# Nanobody design against an Acinetobacter HTH araC/xylS-type domain-containing protein

Target sequence: MDFIELRLDYLHQHPADQSSLQQLAERVNLTERTLARYSQKELGMSLHEWRQRLKVMQAMSLLNAAHSVESIAFDLGYANASAFINMFKRWMGSTPDQFRKRYTVNE

Starting nanobody, numbered sequentially along the chain: QVQLQESGGGLVMTGGSLRLSCAVSGRTFSLFVSAWFRQAPGKEREFVSGMFVFVDFTYSADSVKDRFTISRDKTKNTVYLQMNSLKPEDTAVYYCAAAQGLNIQRLRSASGLDYWGQGTQVTVSS

This is the structural model for those sequences.
Amino acid sequence: MDFIELRLDYLHQHPADQSSLQQLAERVNLTERTLARYSQKELGMSLHEWRQRLKVMQAMSLLNAAHSVESIAFDLGYANASAFINMFKRWMGSTPDQFRKRYTVNE
Amino acid sequence: QVQLQESGGGLVMTGGSLRLSCAVSGRTFSLFVSAWFRQAPGKEREFVSGMFVFVDFTYSADSVKDRFTISRDKTKNTVYLQMNSLKPEDTAVYYCAAAQGLNIQRLRSASGLDYWGQGTQVTVSS
């Protein structure tokens, strides 16, 4: 429990982290299977699914702060804007540009 | 799992203020959205205000956006609704709700929320 909470705080603070499940497990001295089981128990979803949702939420904050879609994609660890746009649309139901127009205001 | 409990409802005069609280317990890391809905007698449950819990992003119904503010105390795992300049038309049962989904259009509808509290009555008198 405590190890998962520490890792979740880290991943929340580093949304571009590309560590595999194996690499994360090694950092906390757990097997990959044990970390995956712990993640399912504590989050009710896979760690991968949870990390994707955090990336979407960080993207929302950056869109509200008038960052470009391309820069957001790089900040979140996507190879290009198209990959980020597809991910964002999958979770949010709209493109980053549609979201910005509908729900954010310029400063 | 996830449990939500509202408090802070009551009777208040027109123009007054009231602060609702929602205590959230259980697997809170799985929740990405907290929201308030309300239901007046004979009406459908309607969206009031919502927020994403891991980022500083809020969204509100147009009818309340200048008067109501949703917020969260991370250390107490509690969500608030500060209601100012209350009107008789704000009279309703207020519900706290939470979701794992992220689609704002769906989250403005009651069907988009996964967990619900039992509600707290707010009555605004003339």
């Amino acid at each position: 429990m405590d190890f998962i909470e520490l890792r979740l705080d880290y991943l929340h603070q580093h949304p571009a982290d590309q560590s595999s499940l194996q690499q994360l497990a090694e950092r906390v001295n757990l097997t990959e299977r044990t970390l995956a089981r712990y993640s399912q128990k504590e989050l009710g979803m896979s760690l991968h699914e949870w990390r994707q949702r955090l990336k979407v939420m960080q993207a929302m904050s950056l869109l509200n702060a008038a960052h470009s879609v391309e820069s957001i994609a790089f900040d979140l660890g996507y190879a290009n804007a198209s990959a980020f746009i597809n991910m964002f649309k999958r979770w949010m139901g709209s493109t980053p540009d549609q979201f910005r127009k509908r729900y954010t205001v310029n400063e | 799992q996830v449990q939500l409990q509202e408090s802070g409802g009551g009777l208040v005069m027109t123009g007054g203020s009231l602060r609702l609280s929602c205590a959230v317990s259980g697997r809170t890391f799985s929740l990405f959205v907290s929201a308030w809905f309300r239901q007046a007698p004979g009406k459908e449950r309607e969206f009031v205000s919502g927020m994403f819990v891991f980022v500083d992003f809020t969204y509100s119904a147009d009818s309340v956006k200048d008067r109501f503010t949703i917020s969260r105390d991370k250390t107490k795992n509690t969500v608030y609704l500060q209601m100012n300049s209350l009107k008789p038309e704000d009279t309703a049962v207020y519900y706290c709700a939470a979701a794992q989904g992220l689609n704002i259009q769906r989250l403005r509808s009651a069907s988009g929320l996964d967990y619900w509290g039992q509600g707290t009555q707010v009555t605004v008198s003339s």

All structures and outcomes here are unverified predictions from a structural model, not measurements.

## F29I+F32I

Is the F29I+F32I candidate predicted to hold onto the target as well as the starting nanobody?

No, it is expected to hold on less well. In the binder's CDR1, F29 originally rests against target E5 and L8 and hydrogen-bonds to W50 through its backbone, while F32 meets target W50, R53 and M57. With both rings replaced, the model finds no reliable pose, and neither change can be blamed alone. The starting nanobody remains the working design, the basis for the next comparison.

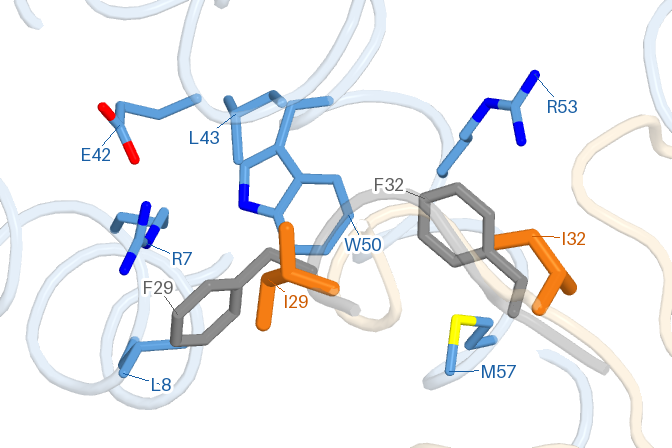
F29I+F32I near target L8, L43, W50 and M57, with old side chains gray, new ones orange and target residues blue. In every panel, a dashed line is a polar contact in that particular model; the text goes by what most predictions agree on, which may be fewer bonds.

## V53M+N103V

Is V53M+N103V a predicted improvement over the working design?

No, it is about on par and is not adopted. Binder position 53 in CDR2 has no lasting target contact as valine or methionine. In CDR3, V103 leans on target M92 as N103 does, suggesting that this contact needs no amide.

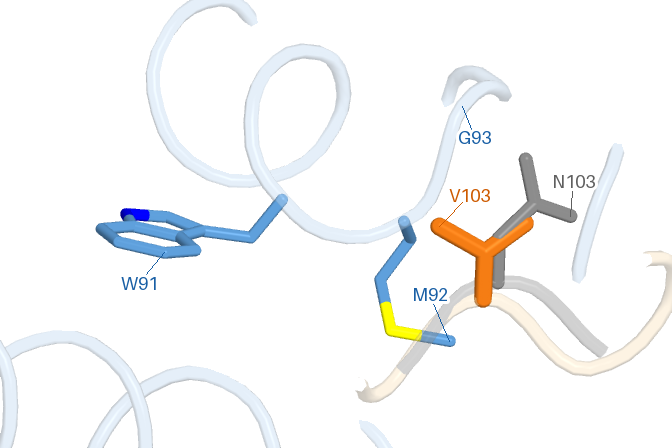
N103V beside target W91, M92 and G93.

## F32W+I104L

F32W+I104L: good idea or bad idea for binding?

A bad idea, by the prediction: binding drops sharply and the pair is discarded. Binder F32 originally lies against target W50, R53 and M57, and CDR3 residue I104 against target M92, F99 and Y103. The candidate has no dependable pose. Both changes preserve hydrophobic character, so size or shape may be the problem.

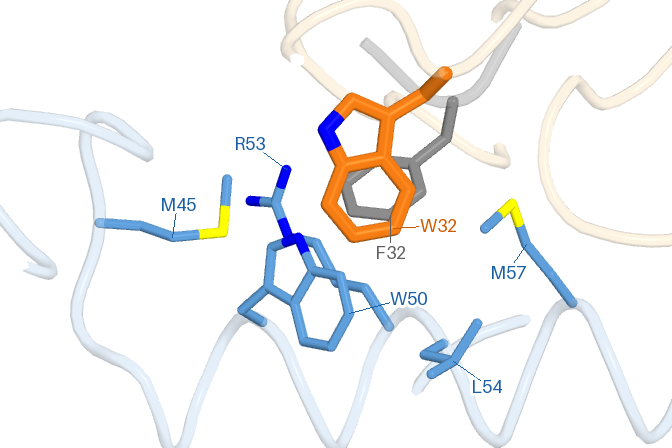
F32W near target W50, R53 and M57.

## F54L

If we introduce F54L, should we expect the binder to improve?

No, expect a decline, so F54 stays. This CDR2 leucine keeps the backbone hydrogen bond to target H12 and the contacts with target L54 and M57, but packs against W50 instead of H12. Binder D56 gains a backbone bond to target S61, while binder F29 loses its bond to target W50 and CDR3 loses contacts with target M92 and Y103. These distant losses may outweigh the gains.

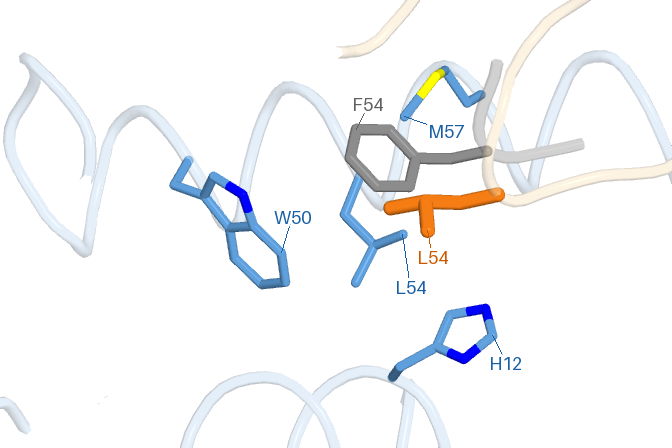
F54L among target H12, W50, L54 and M57.

## F29L

What consequence does F29L have for predicted binding?

It becomes stronger, and F29L enters the working design. Binder L29 retains the contact with target E5 and the backbone bond to W50, but touches L43 in place of L8. Nearby, binder R27 gains contacts with target L43 and G44. The smaller, still hydrophobic side chain may let CDR1 settle more closely against this stretch.

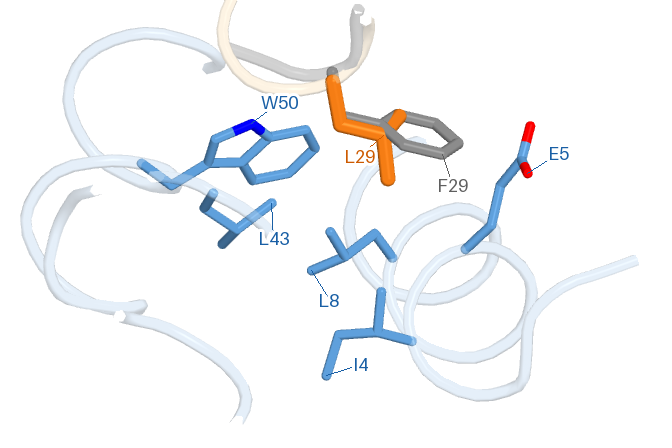
F29L near target E5, L8, L43 and W50.

## L29F+I104L

Does the L29F+I104L candidate keep as good a predicted grip on the target?

No, it holds on less well and is set aside. The restored binder F29 regains target L8, and binder L104 adds target F99 to its Y103 contact. Binder V55 also reaches target Q58, but binder Q105 loses its hydrogen bond to target Y103. Undoing the favorable F29L plausibly contributes; the share due to I104L is unclear.

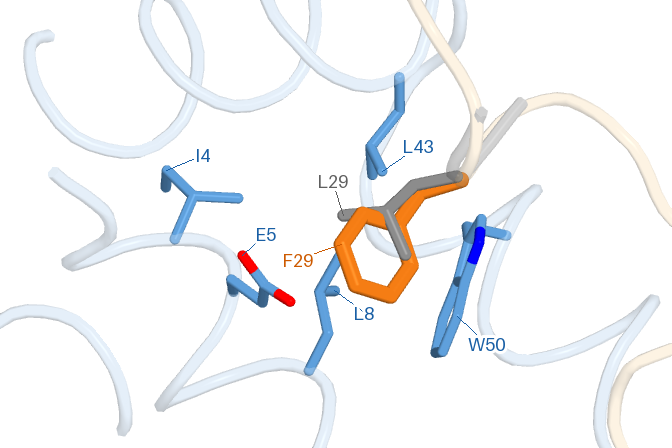
L29F near target E5, L8, L43 and W50.

## F32A+R108Y

Does F32A+R108Y improve on the working design in the model?

No, it is a large step backward and is rejected. Binder F32 covers target M45, W50, R53 and M57, whereas alanine makes no steady contact. In CDR3, R108 only grazes target Y103, and tyrosine finds no stable partner. The pose shifts: binder L29 and F54 pick up target R7, while binder R27 leaves target E42, L43 and G44. Losing the anchoring ring is the likelier cause, though it is not tested alone.

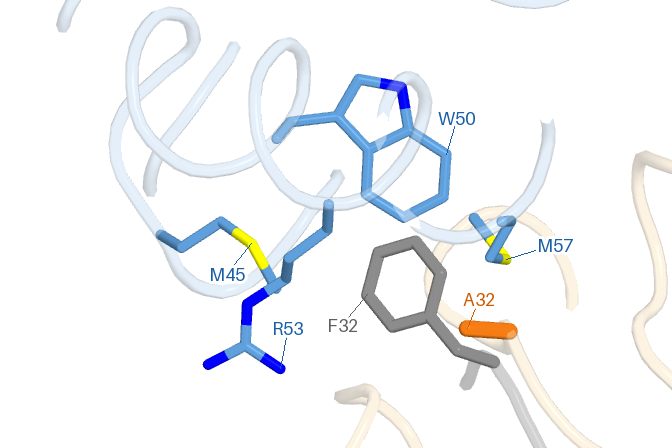
F32A facing target M45, W50, R53 and M57.

## S30W

Is S30W a good idea or a bad one for binding?

A bad one: predicted affinity falls steeply, so serine stays. Binder S30 in CDR1 just brushes target L43 and M45. Tryptophan packs against target L43 and G44, but binder R27 loses those same partners along with E42. The bulky ring seems to displace its neighbor.

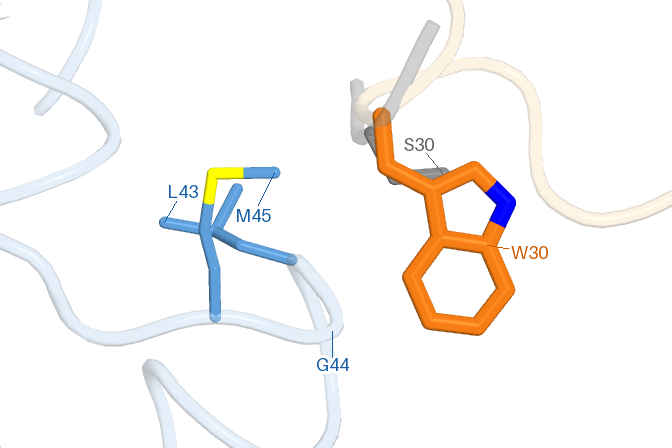
S30W beside target L43, G44 and M45.

## L102F+R108K

Should we expect L102F+R108K to improve the binder?

No, a decline is expected, and neither change is kept. In CDR3, L102 nestles among target R53, V56, M57 and W91; phenylalanine trades R53 and W91 for M60 and M92. Binder K108 has no steady contact. Despite gains elsewhere, binder N103 loses target M92 and binder Q105 loses its bond to target Y103, hinting that the larger ring disturbs the loop.

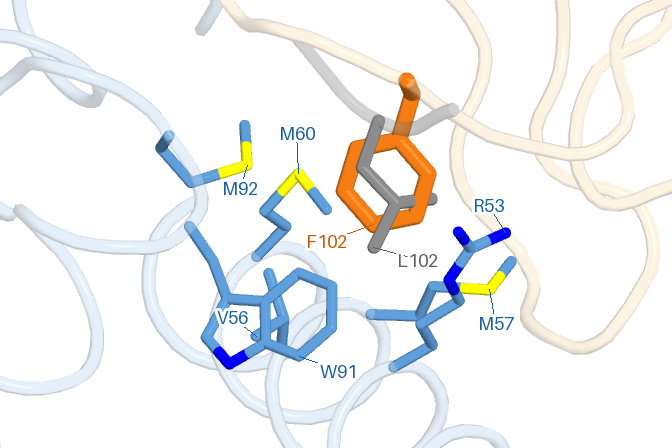
L102F among target R53, V56, M57, M60, W91 and M92.

## F32N+F57Y

How does F32N+F57Y affect computed binding?

It weakens, so the working design stands. Binder Y57 in CDR2 keeps target M60 and F99, adds N64 and hydrogen-bonds to the backbone of target Y103. But the small, polar binder N32 retains only target M57, and binder R27 and L29 also lose contacts. Any benefit from the tyrosine may be masked by the damage in CDR1.

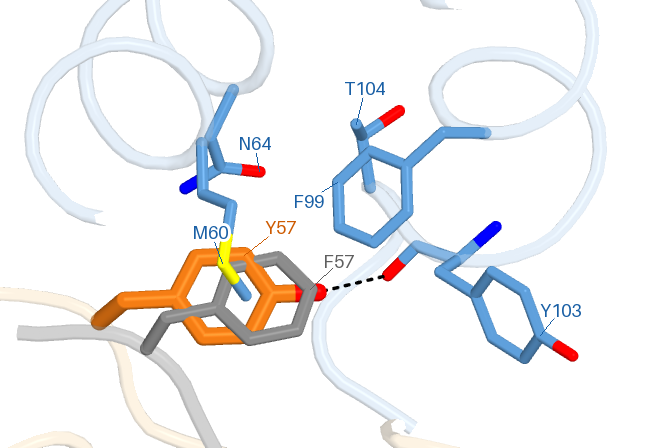
F57Y near target M60, N64, F99 and Y103.

## L29Q+I104L

With L29Q+I104L, is the binder expected to hold on as well as before?

No, far less well, and the pair is dropped. Binder L29 normally packs against target E5 and L43, and binder I104 against target Y103; now no trustworthy pose emerges. The milder L29F+I104L candidate differs only at position 29, suggesting that a polar amide suits this spot poorly.

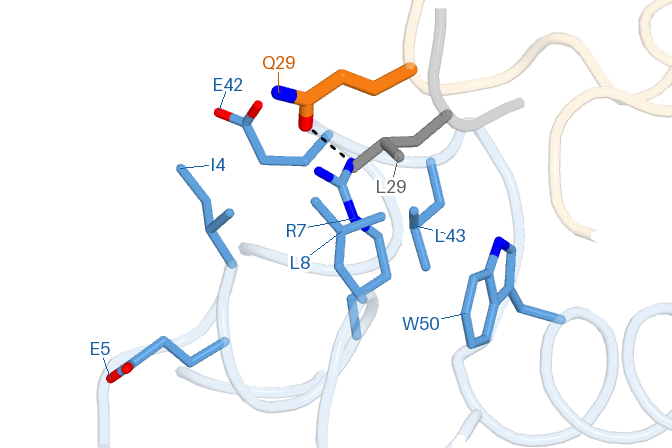
L29Q near target E5, L8, L43 and W50.

## F54R+V55I

Is F54R+V55I predicted to be a step up from the working design?

Yes, an improvement, and both changes carry forward. Binder R54 gives up the phenylalanine's contacts with target H12, W50 and L54, keeping only M57. Its CDR2 neighbor I55 touches target M57 and M60 instead of M57 and S61, and binder I104 gains target F99. The larger isoleucine may fit the methionines better, but the two changes cannot be credited separately.

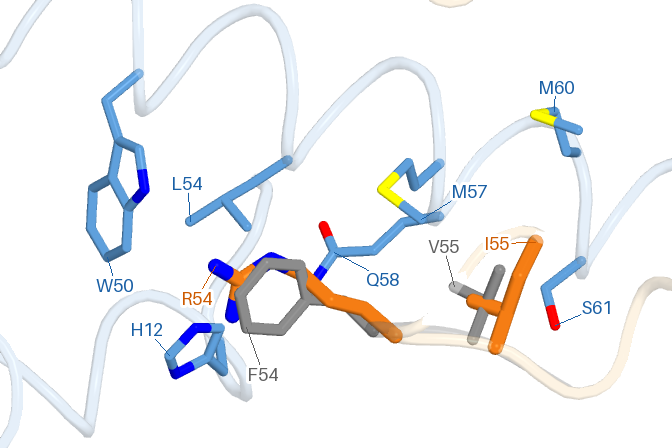
F54R+V55I near target H12, W50, L54, M57, M60 and S61.

## S30W+Q105E

What about S30W+Q105E: good or bad for binding?

Bad; modelled binding drops, and neither is adopted. In CDR3, E105 preserves the glutamine's hydrogen bond to target Y103. Binder W30 again presses on target L43 and G44 while binder R27 loses target E42, L43 and G44, making the tryptophan the likelier culprit.

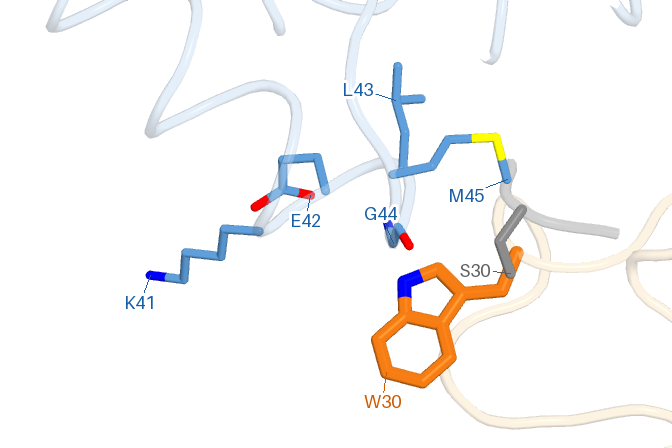
S30W beside target E42, L43 and G44.

## S30W+R54Y

If we make S30W+R54Y, can we expect better binding?

No, expect a steep decline, so both are left out. Binder Y54 touches target M57 just as arginine does. Binder W30 packs on target L43 and G44 and even hydrogen-bonds to the backbone of E42, yet binder R27 loses its packing there. The new bond apparently cannot make up for that.

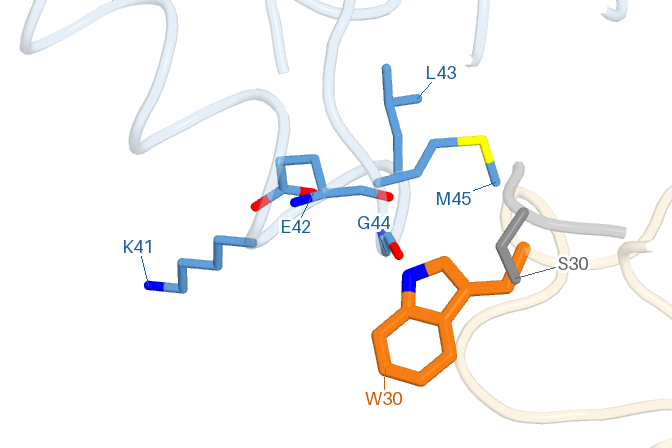
S30W next to target E42, L43 and G44.

## R54Y+Q100S

What does R54Y+Q100S do to predicted binding?

Essentially nothing, so the working design is unchanged. Binder Y54 adds target L54 to its M57 contact. In CDR3, S100 keeps the glutamine's hydrogen bond to target R53, which uses the binder's backbone and so needs no long side chain. This result also points to S30W as the main liability in the previous candidate.

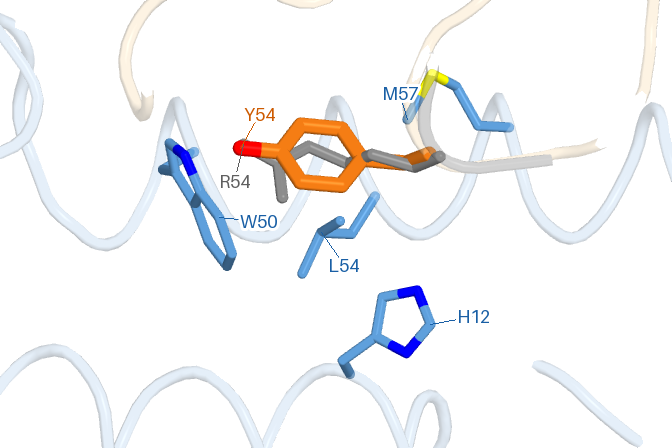
R54Y near target W50, L54 and M57.

## R54M+I55V

Does the R54M+I55V candidate hold the target as well as before in the model?

No, much less well, and it is discarded. Binder M54 recovers target W50, L54 and the backbone bond to H12, while binder V55 swaps target M60 for Q58 and S61. Binder D56 and F57 also reach target S61. Meanwhile, binder R27 and L29 lose target L43, and L29 loses its bond to target W50. As with F54L, gains in CDR2 may come at the expense of CDR1.

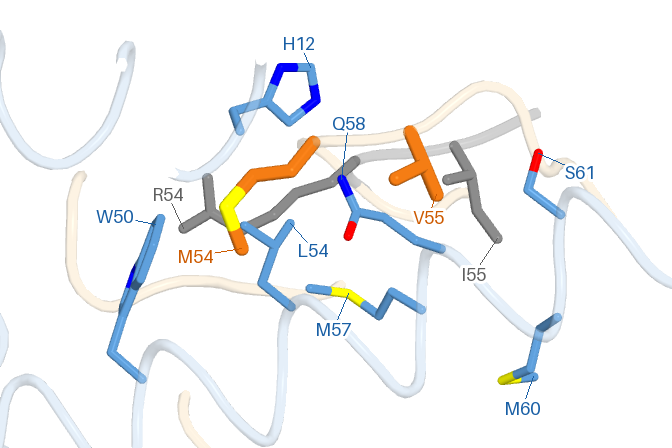
R54M+I55V near target H12, W50, L54, M57, Q58 and S61.

## Q100S+R108I

Is Q100S+R108I an advance on the working design?

Yes, it is a predicted improvement, and both changes are kept. Binder S100 maintains the backbone bond to target R53, and binder position 108 has no steady contact before or after. The contacts do not explain the gain, and neither change is tested alone.

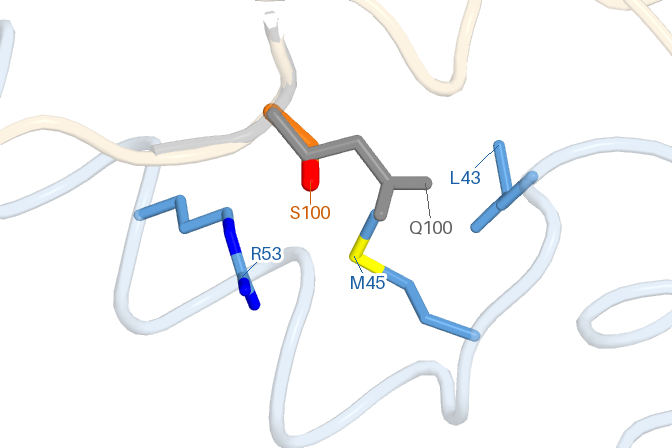
Q100S near target L43, M45 and R53.

## S30W+I108M

Is S30W+I108M a good move or a bad move for binding?

A bad move, with lower predicted affinity, so it is not taken up. Binder M108 merely skims target Y103, which isoleucine does not steadily touch. Binder W30 spreads over target E42, L43 and G44, apparently crowding binder R27 away from L43 and G44.

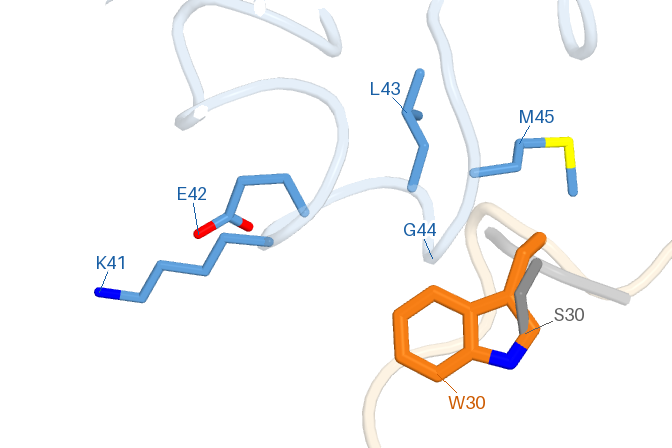
S30W alongside target E42, L43 and G44.

## S30W

Should we expect S30W alone to improve the current working design?

No, expect a large decline; serine is retained. Binder W30 replaces a glancing touch with packing on target E42, L43 and G44, and binder L29 gains target E5. Yet binder R27 again loses target L43 and G44, as in every S30W candidate, which supports competition for the same surface.

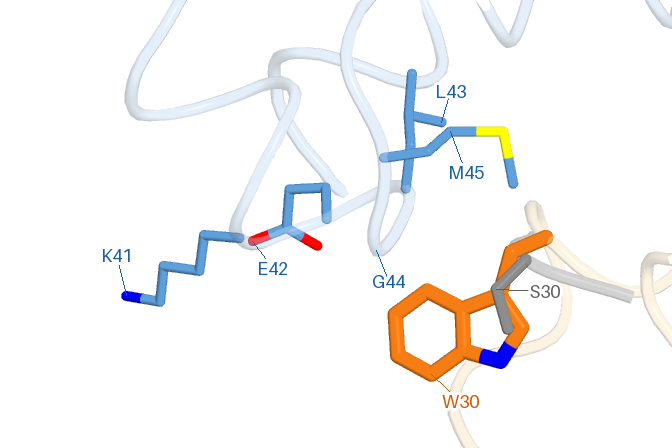
S30W with target E42, L43, G44 and M45.

## The resulting design

Which design comes out best?

The one carrying F29L+F54R+V55I+Q100S+R108I. It is predicted to bind far better than the starting nanobody, with moderate confidence in the modelled interface.

Final sequence: QVQLQESGGGLVMTGGSLRLSCAVSGRTLSLFVSAWFRQAPGKEREFVSGMFVRIDFTYSADSVKDRFTISRDKTKNTVYLQMNSLKPEDTAVYYCAAASGLNIQRLISASGLDYWGQGTQVTVSS

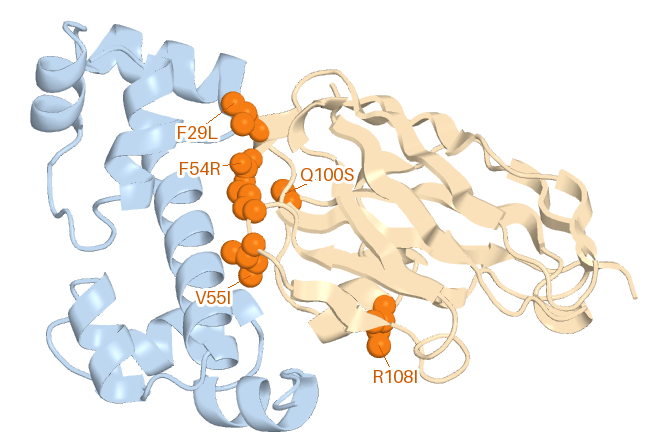
The whole final complex, with the target pale blue, the binder pale orange and side chains that differ from the start as orange spheres.

## What this target wants from a binder

What do the predictions favor?

They favor hydrophobic side chains of fitting size along the target helix that carries W50, R53, V56, M57 and M60. Binder F32, F52, I55 and L102 cover this face, while binder F57 and I104 reach target F99 and Y103. Every candidate replacing F32, L102 or I104 fares worse, although always alongside another change.

In CDR1, they favor leucine at 29, packing against target L43 with a backbone bond to target W50. A small residue at 30 leaves room for binder R27 to lie along target E42, L43 and G44 and hydrogen-bond to the backbone of K41. Binder position 100 bonds through its backbone, so serine suffices. Position 54 accepts arginine, and apparently tyrosine, alongside I55, while 53 and 108 make little or no contact.

The predictions argue against tryptophan at binder position 30, glutamine at 29, losing the phenylalanine at 32, and leucine or perhaps methionine at 54. Added contacts are a poor guide when they cost CDR1 its existing hold on the target.